Scientist: The target is a replication protein from Betaproteobacteria: MKLQDIRTRTAYNPLALPTQKAATRTWLSGMSKDFPLALTLTLKQTIVETTDRGTYKRKLTRIDCERIAKRFTQKLNREVFGKYAAEKGGKSLKYLPVVEGERSNKNLHLHFAIGGLPSHVKFNQFDTLVSQAKLQVESIEAEYKVSLADSGWIEYITKELGTKDTDNVLWTLA

The starting design is a 64-residue minibinder: NPTKKEVKKAGRKLVKELKKYNASAAEAVLLAPEYAKKYTDSTQQLLFFRVVNKYVKKQARKEQ

Modelled complex:
């Protein structure tokens, strides 16, 4: 399909052009088969920094969420594949990470759609590996959930995509 | 299989075309998967889209 084809179709039927949010969510949901695992991480909403000048608290930001997600995926890759294979061999799971922001009164959370798990790693072993990885990353709370993703998981975690001028999908980690 | 650099270059090539024809955010998002489907690996498709998405966000802001 070319741009001209899209413009020809929407000239005759303007309702055939979805919103950019809907189009993005439809495309990502089409990848559901590649991401059979669902993960939700809850995060501490304050960052505690200790320096020579003292201890400081600040609010968790989206930039912090991306940093935390990156560290978590690095640790999880090491737990699944081993340190050498993950760090030197480049072995990695497949990730679709999403920051779920709330209106001003709710907490930031991380949702992941995950794939590429080696066939010898069973689901309950994966849950243990997630627990081990999260303990190595600051700001991740004790509460988390690992499950088998259904076909609606990616649609669910992307529900806030494009509703504001913020990008909820952490594309740099995908 | 293409390298990450080759996937990113392909994405930038599509962005140039989108800019040339002033494609809307929605048009860009509909078109990007048609170009990315040649990549069998979903992580390469996501990398391709990451490049195009910079244009999508800029256009979406202008359209609001």
């Amino acid at each position: 399909m070319k741009l001209q084809d899209i413009r020809t179709r929407t000239a005759y039927n303007p309702l055939a052009l979805p919103t950019q949010k809907a189009a993005t969510r439809t495309w990502l949901s089409g990848m559901s088969k590649d991401f059979p695992l669902a993960l939700t991480l809850t995060l501490k909403q304050t960052i505690v920094e200790t320096t020579d000048r003292g201890t400081y608290k600040r609010k968790l930001t989206r930039i912090d969420c991306e940093r935390i997600a990156k560290r978590f995926t690095q640790k999880l890759n090491r737990e699944v594949f081993g340190k050498y294979a993950a760090e030197k061999g480049g072995k990695s799971l497949k990730y679709l990470p999403v920051v779920e922001g709330e209106r001003s009164n709710k907490n930031l959370h991380l949702h992941f759609a995950i794939g590429g798990l080696p066939s010898h790693v069973k689901f309950n072993q994966f849950d243990t590996l997630v627990s081990q990885a999260k303990l190595q990353v600051e700001s991740i709370e004790a509460e988390y959930k690992v499950s088998l993703a259904d076909s609606g998981w990616i649609e669910y975690i992307t529900k806030e995509l494009g509703t504001k001028d913020t990008d909820n999908v952490l594309w740099t980690l995908a | 299989n293409p390298t990450k650099k080759e996937v990113k270059k392909a994405g930038r090539k599509l962005v140039k075309e989108l800019k040339k024809y002033n494609a809307s955010a929605a048009e860009a998002v509909l078109l990007a998967p048609e170009y990315a489907k040649k990549y069998t690996d979903s992580t390469q498709q996501l990398l391709f889209f990451r490049v195009v998405n910079k244009y999508v966000k800029k256009q979406a802001r202008k359209e609001q």

How does it sit?

Colleague: Its second helix lies against target Leu3, Ile6 and Leu17, and its third against target Trp27, Met31 and Trp171, with salt bridges alongside. All structures and binding effects here are computed, not measured, and may be mistaken.

Scientist: Take p.Leu30Met with p.Lys57Leu in the binder. Leu30 touches target Ile6 and Pro18, and Lys57 forms a salt bridge with target Asp167.

Colleague: Computed binding goes down. Met30 adds target Leu17, while Leu57 trades the bridge for contact with target Asp165. Losing the charge pair may matter, but neither edit is isolated.

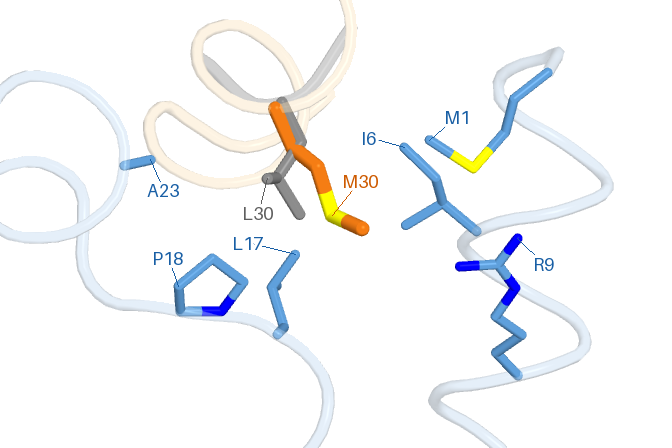
The edit p.Leu30Met, old side chain gray and new orange, with target residues including Ile6, Leu17 and Pro18 in blue. Throughout, dashed lines are the polar contacts of just the one model drawn; some don't hold up in repeat predictions, and the text doesn't count them.

Scientist: And p.Glu34Leu? Glu34 rests against target Met1.

Colleague: It is predicted to weaken binding. Leu34 still meets Met1, so the local contacts don't explain why.

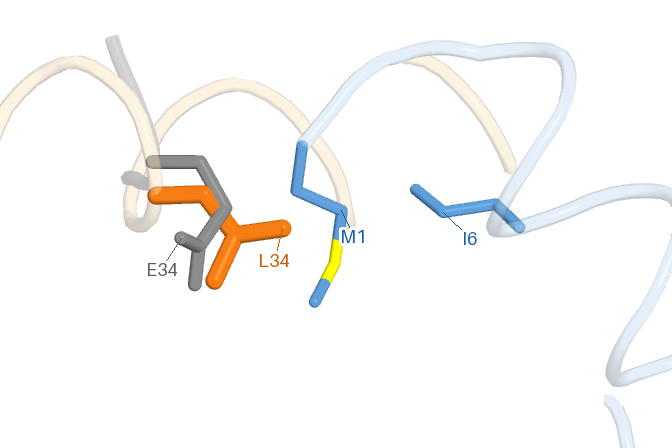
The edit p.Glu34Leu beside target Met1 and Ile6.

Scientist: What about p.Leu46Met, where leucine contacts target Trp27, Met31 and Ala174?

Colleague: The modelled interaction gets weaker. Met46 reaches target Leu28, Phe35, Leu96 and Trp171 but leaves Trp27. Leucine's branched shape may count for more than methionine's reach.

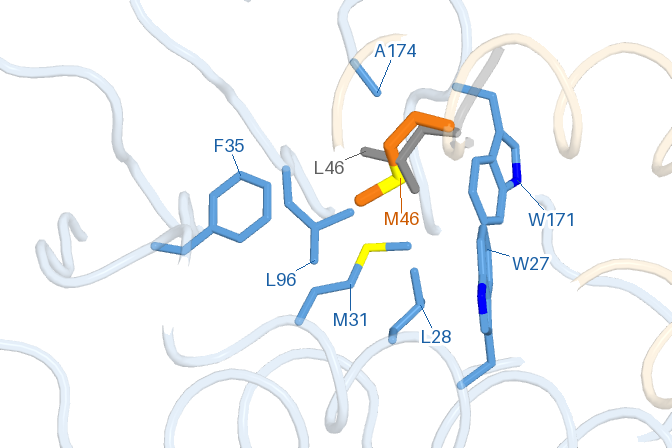
The edit p.Leu46Met among target Trp27, Met31 and Trp171.

Scientist: Consider p.Ala23Trp with p.Tyr35Trp. Binder Ala23 touches target Leu3, and Tyr35 grazes target Lys2.

Colleague: The pair is computed to be unfavorable. Trp23 adds target Ile6 and Arg7, while Trp35 finds no lasting partner. Binder Tyr21 and Glu27 lose target Leu3, perhaps through crowding.

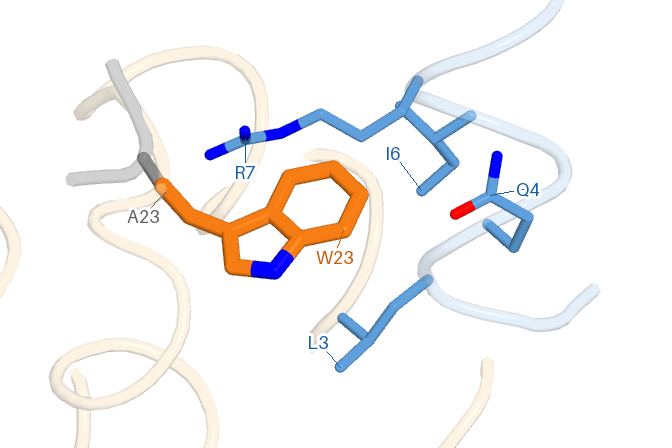
The edit p.Ala23Trp near target Leu3, Ile6 and Arg7.

Scientist: How about p.Glu27Ser with p.Arg50Ile? Glu27 touches target Leu3 and pairs with target Arg7. Arg50 lies against target Trp171 and hydrogen-bonds to target Thr172's backbone.

Colleague: Computed binding goes down sharply. Ser27 only brushes target Leu17, and Ile50 keeps just Trp171. The salt bridge and hydrogen bond vanish, as do binder backbone bonds to Arg7. These polar links probably matter, though their shares are unknown.

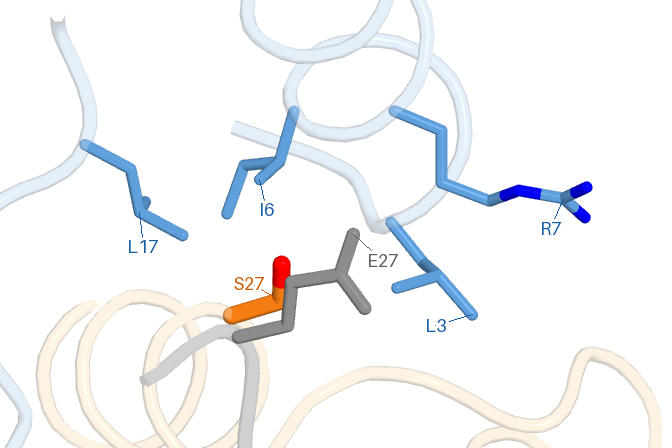
The edit p.Glu27Ser near target Leu3, Arg7 and Leu17.

Scientist: What does p.Phe49Glu do? Phe49 sits against target Thr24, Trp27 and Trp171.

Colleague: It is predicted to diminish binding greatly, and the mutant cannot be placed reliably. Burying a charge between tryptophans is presumably costly.

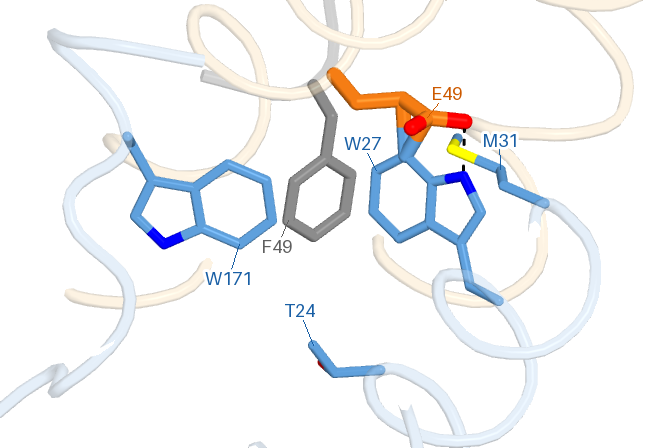
The edit p.Phe49Glu with target Thr24, Trp27 and Trp171.

Scientist: And p.Gln45Trp, where glutamine touches target Met31?

Colleague: The modelled interaction gets much weaker, although Trp45 keeps Met31 and adds target Trp27. The large ring may fit this space poorly.

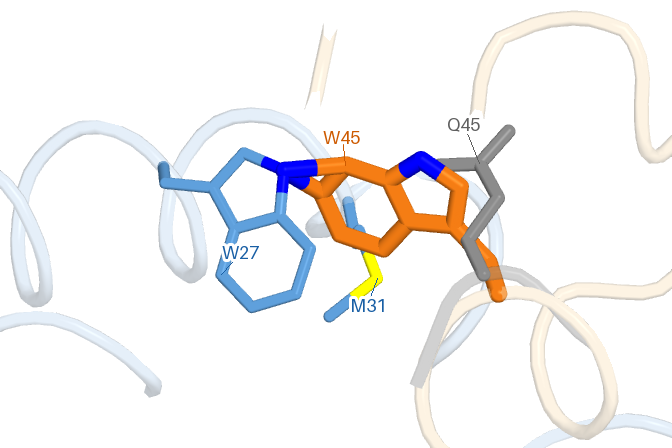
The edit p.Gln45Trp beside target Trp27 and Met31.

Scientist: What if p.Phe49Leu replaces the ring facing target Thr24, Trp27 and Trp171?

Colleague: That is computed to be strongly unfavorable. Leu49 keeps both tryptophans but loses Thr24, and binder Leu46 loses Trp27. Being hydrophobic seems insufficient here; a broad aromatic face likely fits better.

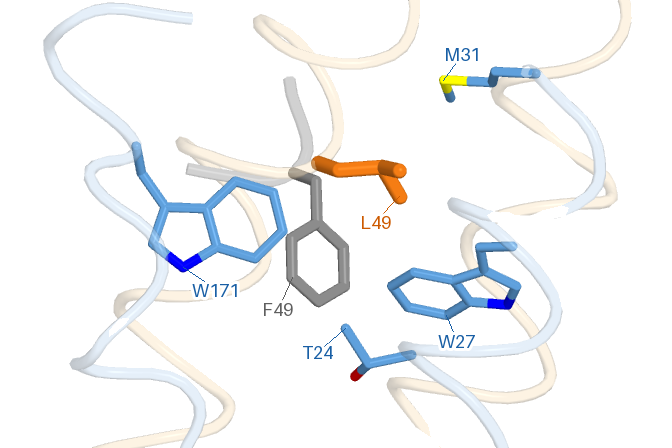
The edit p.Phe49Leu with target Thr24, Trp27 and Trp171.

Scientist: How does p.Gln45Ile fare, at the contact with target Met31?

Colleague: Computed binding goes down. Ile45 adds target Trp27, while binder Leu46 loses it. Together with the tryptophan mutant, this suggests a slender polar side chain suits the site.

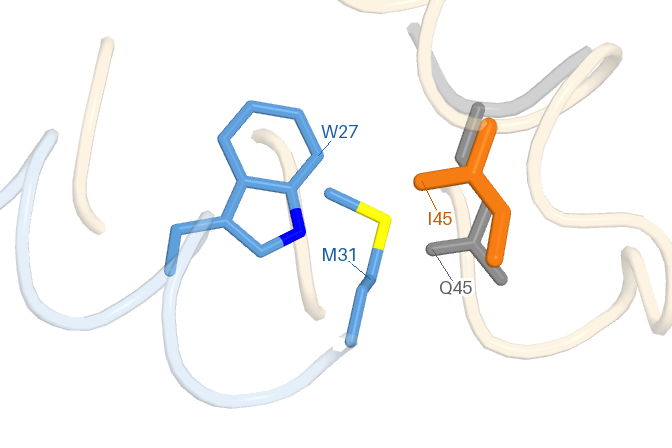
The edit p.Gln45Ile beside target Trp27 and Met31.

Scientist: And p.Phe48Met? Phe48 has no persistent contact with the target.

Colleague: It is predicted to weaken binding. Met48 has none either, but binder Phe49 loses target Thr24, so the effect may be indirect.

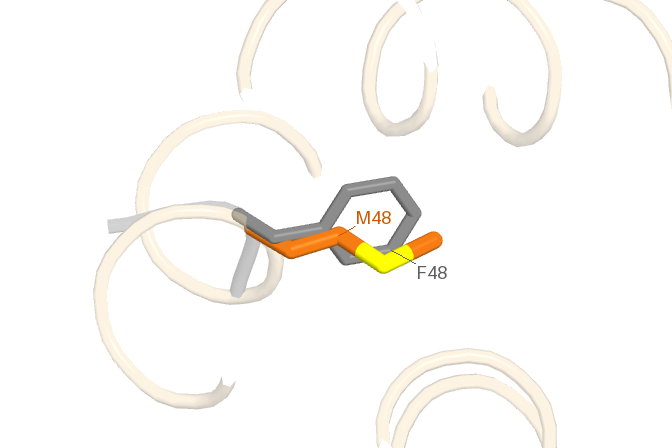
The edit p.Phe48Met, with no target residue close enough to show.

Scientist: Take p.Val29Phe with p.Phe49Ser. Val29 contacts target Ala23 and Thr24, and Phe49 contacts Thr24 and the target tryptophans.

Colleague: The modelled interaction gets far weaker, with no dependable placement to read contacts from. Losing the ring at 49 is a plausible cause, but Phe29 could contribute.

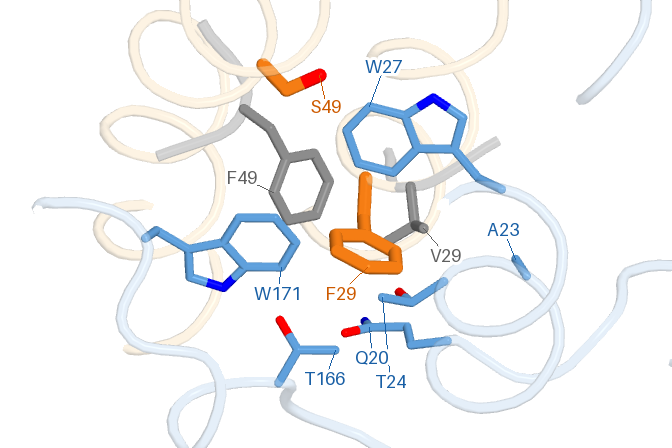
The edits p.Val29Phe and p.Phe49Ser near target Ala23, Thr24, Trp27 and Trp171.

Scientist: What about p.Leu31Ala? Leu31 lies against target Lys2, Leu3 and Ile6.

Colleague: It is predicted to diminish binding. Ala31 merely skims Leu3 and Ile6, and is probably too short to cover this hydrophobic patch.

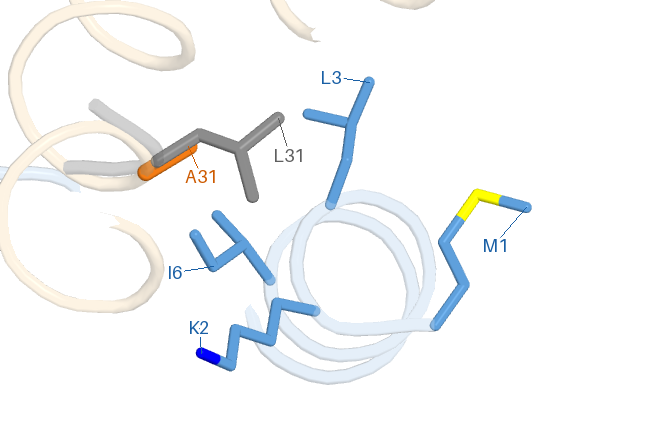
The edit p.Leu31Ala beside target Lys2, Leu3 and Ile6.

Scientist: And p.Ala26Leu, where alanine touches target Leu17?

Colleague: It is predicted to boost binding, and this mutant replaces the start as the running best. Leu26 keeps Leu17 and reaches target Pro18 and Gln20, apparently filling space alanine leaves open.

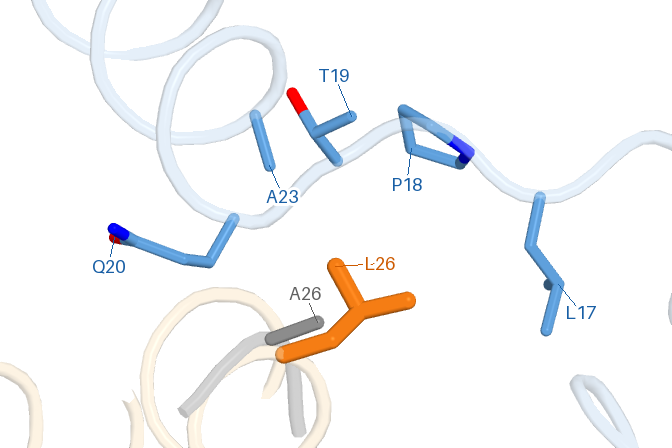
The edit p.Ala26Leu with target Leu17, Pro18 and Gln20.

Scientist: With Leu26 kept, what does p.Asn53Phe do? Asn53 hydrogen-bonds to target Asp167.

Colleague: Computed binding goes down. Phe53 contacts Asp167 and target Trp171 but cannot make that bond; the carboxylate likely prefers a polar neighbor.

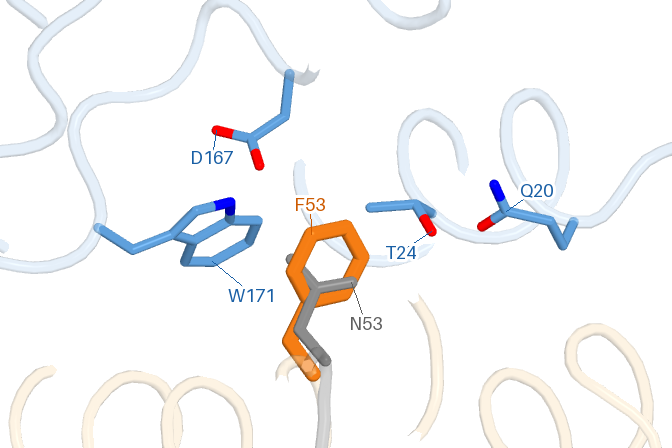
The edit p.Asn53Phe near target Asp167 and Trp171.

Scientist: How about p.Asn1Gln? Asn1 has no regular partner on the target.

Colleague: Predicted binding is essentially unchanged, and the edit is not kept. Gln1 has no partner either, which probably explains it.

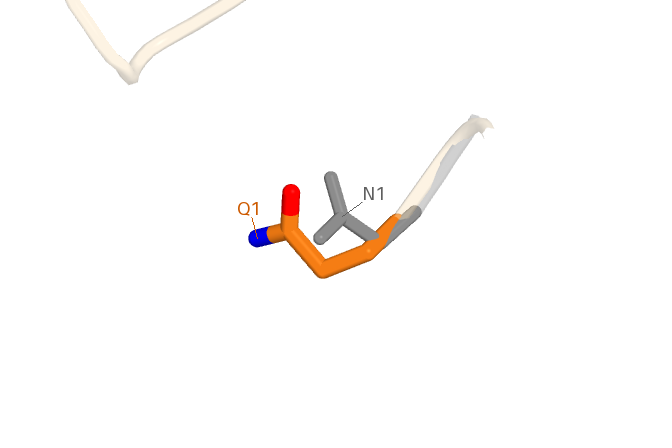
The edit p.Asn1Gln, with no target residue near enough to draw.

Scientist: Suppose p.Glu34Leu and p.Asn53Phe come together, at the target Met1 contact and the target Asp167 hydrogen bond.

Colleague: The modelled interaction gets much weaker than in the running best. Leu34 keeps Met1, while Phe53 touches only target Trp171. Leaving Asp167 may contribute.

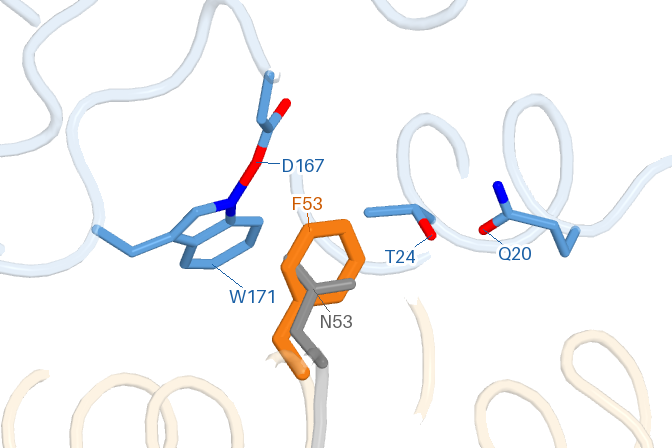
The edit p.Asn53Phe with target Gln20, Asp167 and Trp171.

Scientist: And p.Phe49Leu on the running best, where Phe49 meets target Thr24, Trp27 and Trp171?

Colleague: It is computed to be unfavorable. Leu49 swaps Thr24 for target Leu28, and binder Leu46 again loses Trp27, supporting the inferred preference for a ring.

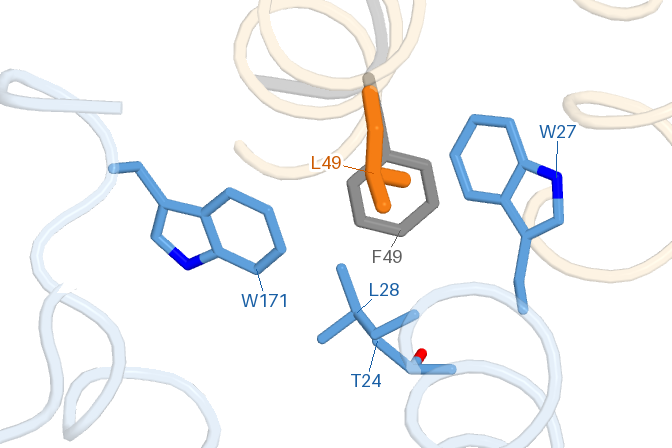
The edit p.Phe49Leu among target Trp27, Leu28 and Trp171.

Scientist: What about p.Pro33Ile with p.Glu34Leu? Pro33 touches target Trp27, and Glu34 touches target Met1.

Colleague: Computed binding goes up, and both edits are kept. Ile33 retains Trp27 and adds target Ala23, while Leu34 stays on Met1. Replacing proline may improve both packing and helix geometry. Since p.Glu34Leu alone is unfavorable on the starting design, Ile33 seems the likelier contributor, but no mutant isolates it.

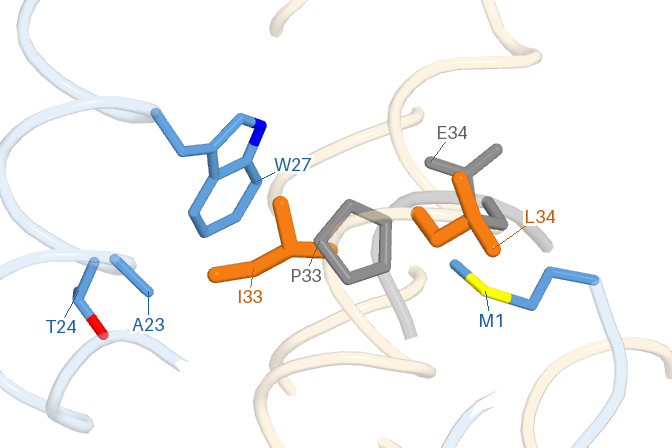
The edits p.Pro33Ile and p.Glu34Leu near target Met1, Ala23 and Trp27.

Scientist: Which design is best overall?

Colleague: The one carrying p.Ala26Leu, p.Pro33Ile and p.Glu34Leu. Its modelled interaction is far stronger than the start's, and its interface is predicted with confidence. Its sequence is: NPTKKEVKKAGRKLVKELKKYNASALEAVLLAILYAKKYTDSTQQLLFFRVVNKYVKKQARKEQ

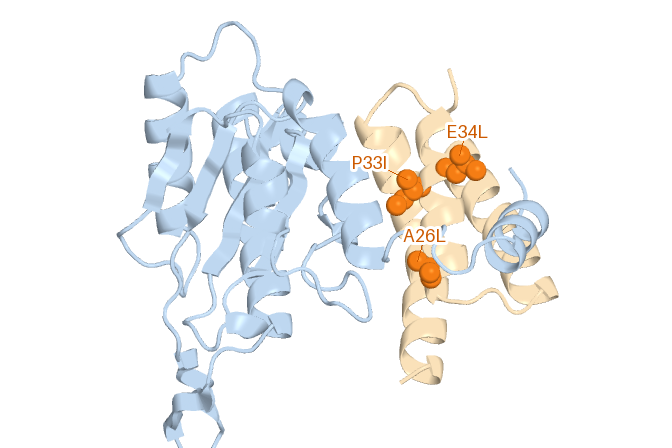
The final complex, target pale blue and binder pale orange, with side chains changed from the start as orange spheres.

Scientist: So what does this target want from a binder?

Colleague: The predictions favor aromatic Phe49 and branched Leu46 against target Trp27 and Trp171, with polar Gln45 hydrogen-bonding to Trp27. Along the binder's second helix they favor sizeable aliphatic side chains: Leu26 by target Leu17 and Gln20, Leu31 on target Leu3 and Ile6, and probably Ile33 by target Ala23 and Trp27.

They also favor keeping polar Asn53 for target Asp167. Paired edits suggest keeping charged Glu27, Arg50 and Lys57 for target Arg7, Thr172 and Asp167, respectively.

In the binder, they argue against replacing Phe48 or Phe49, shortening Leu31, or putting hydrophobic side chains at 45 or 53. Touching more of the target does not by itself improve predicted binding.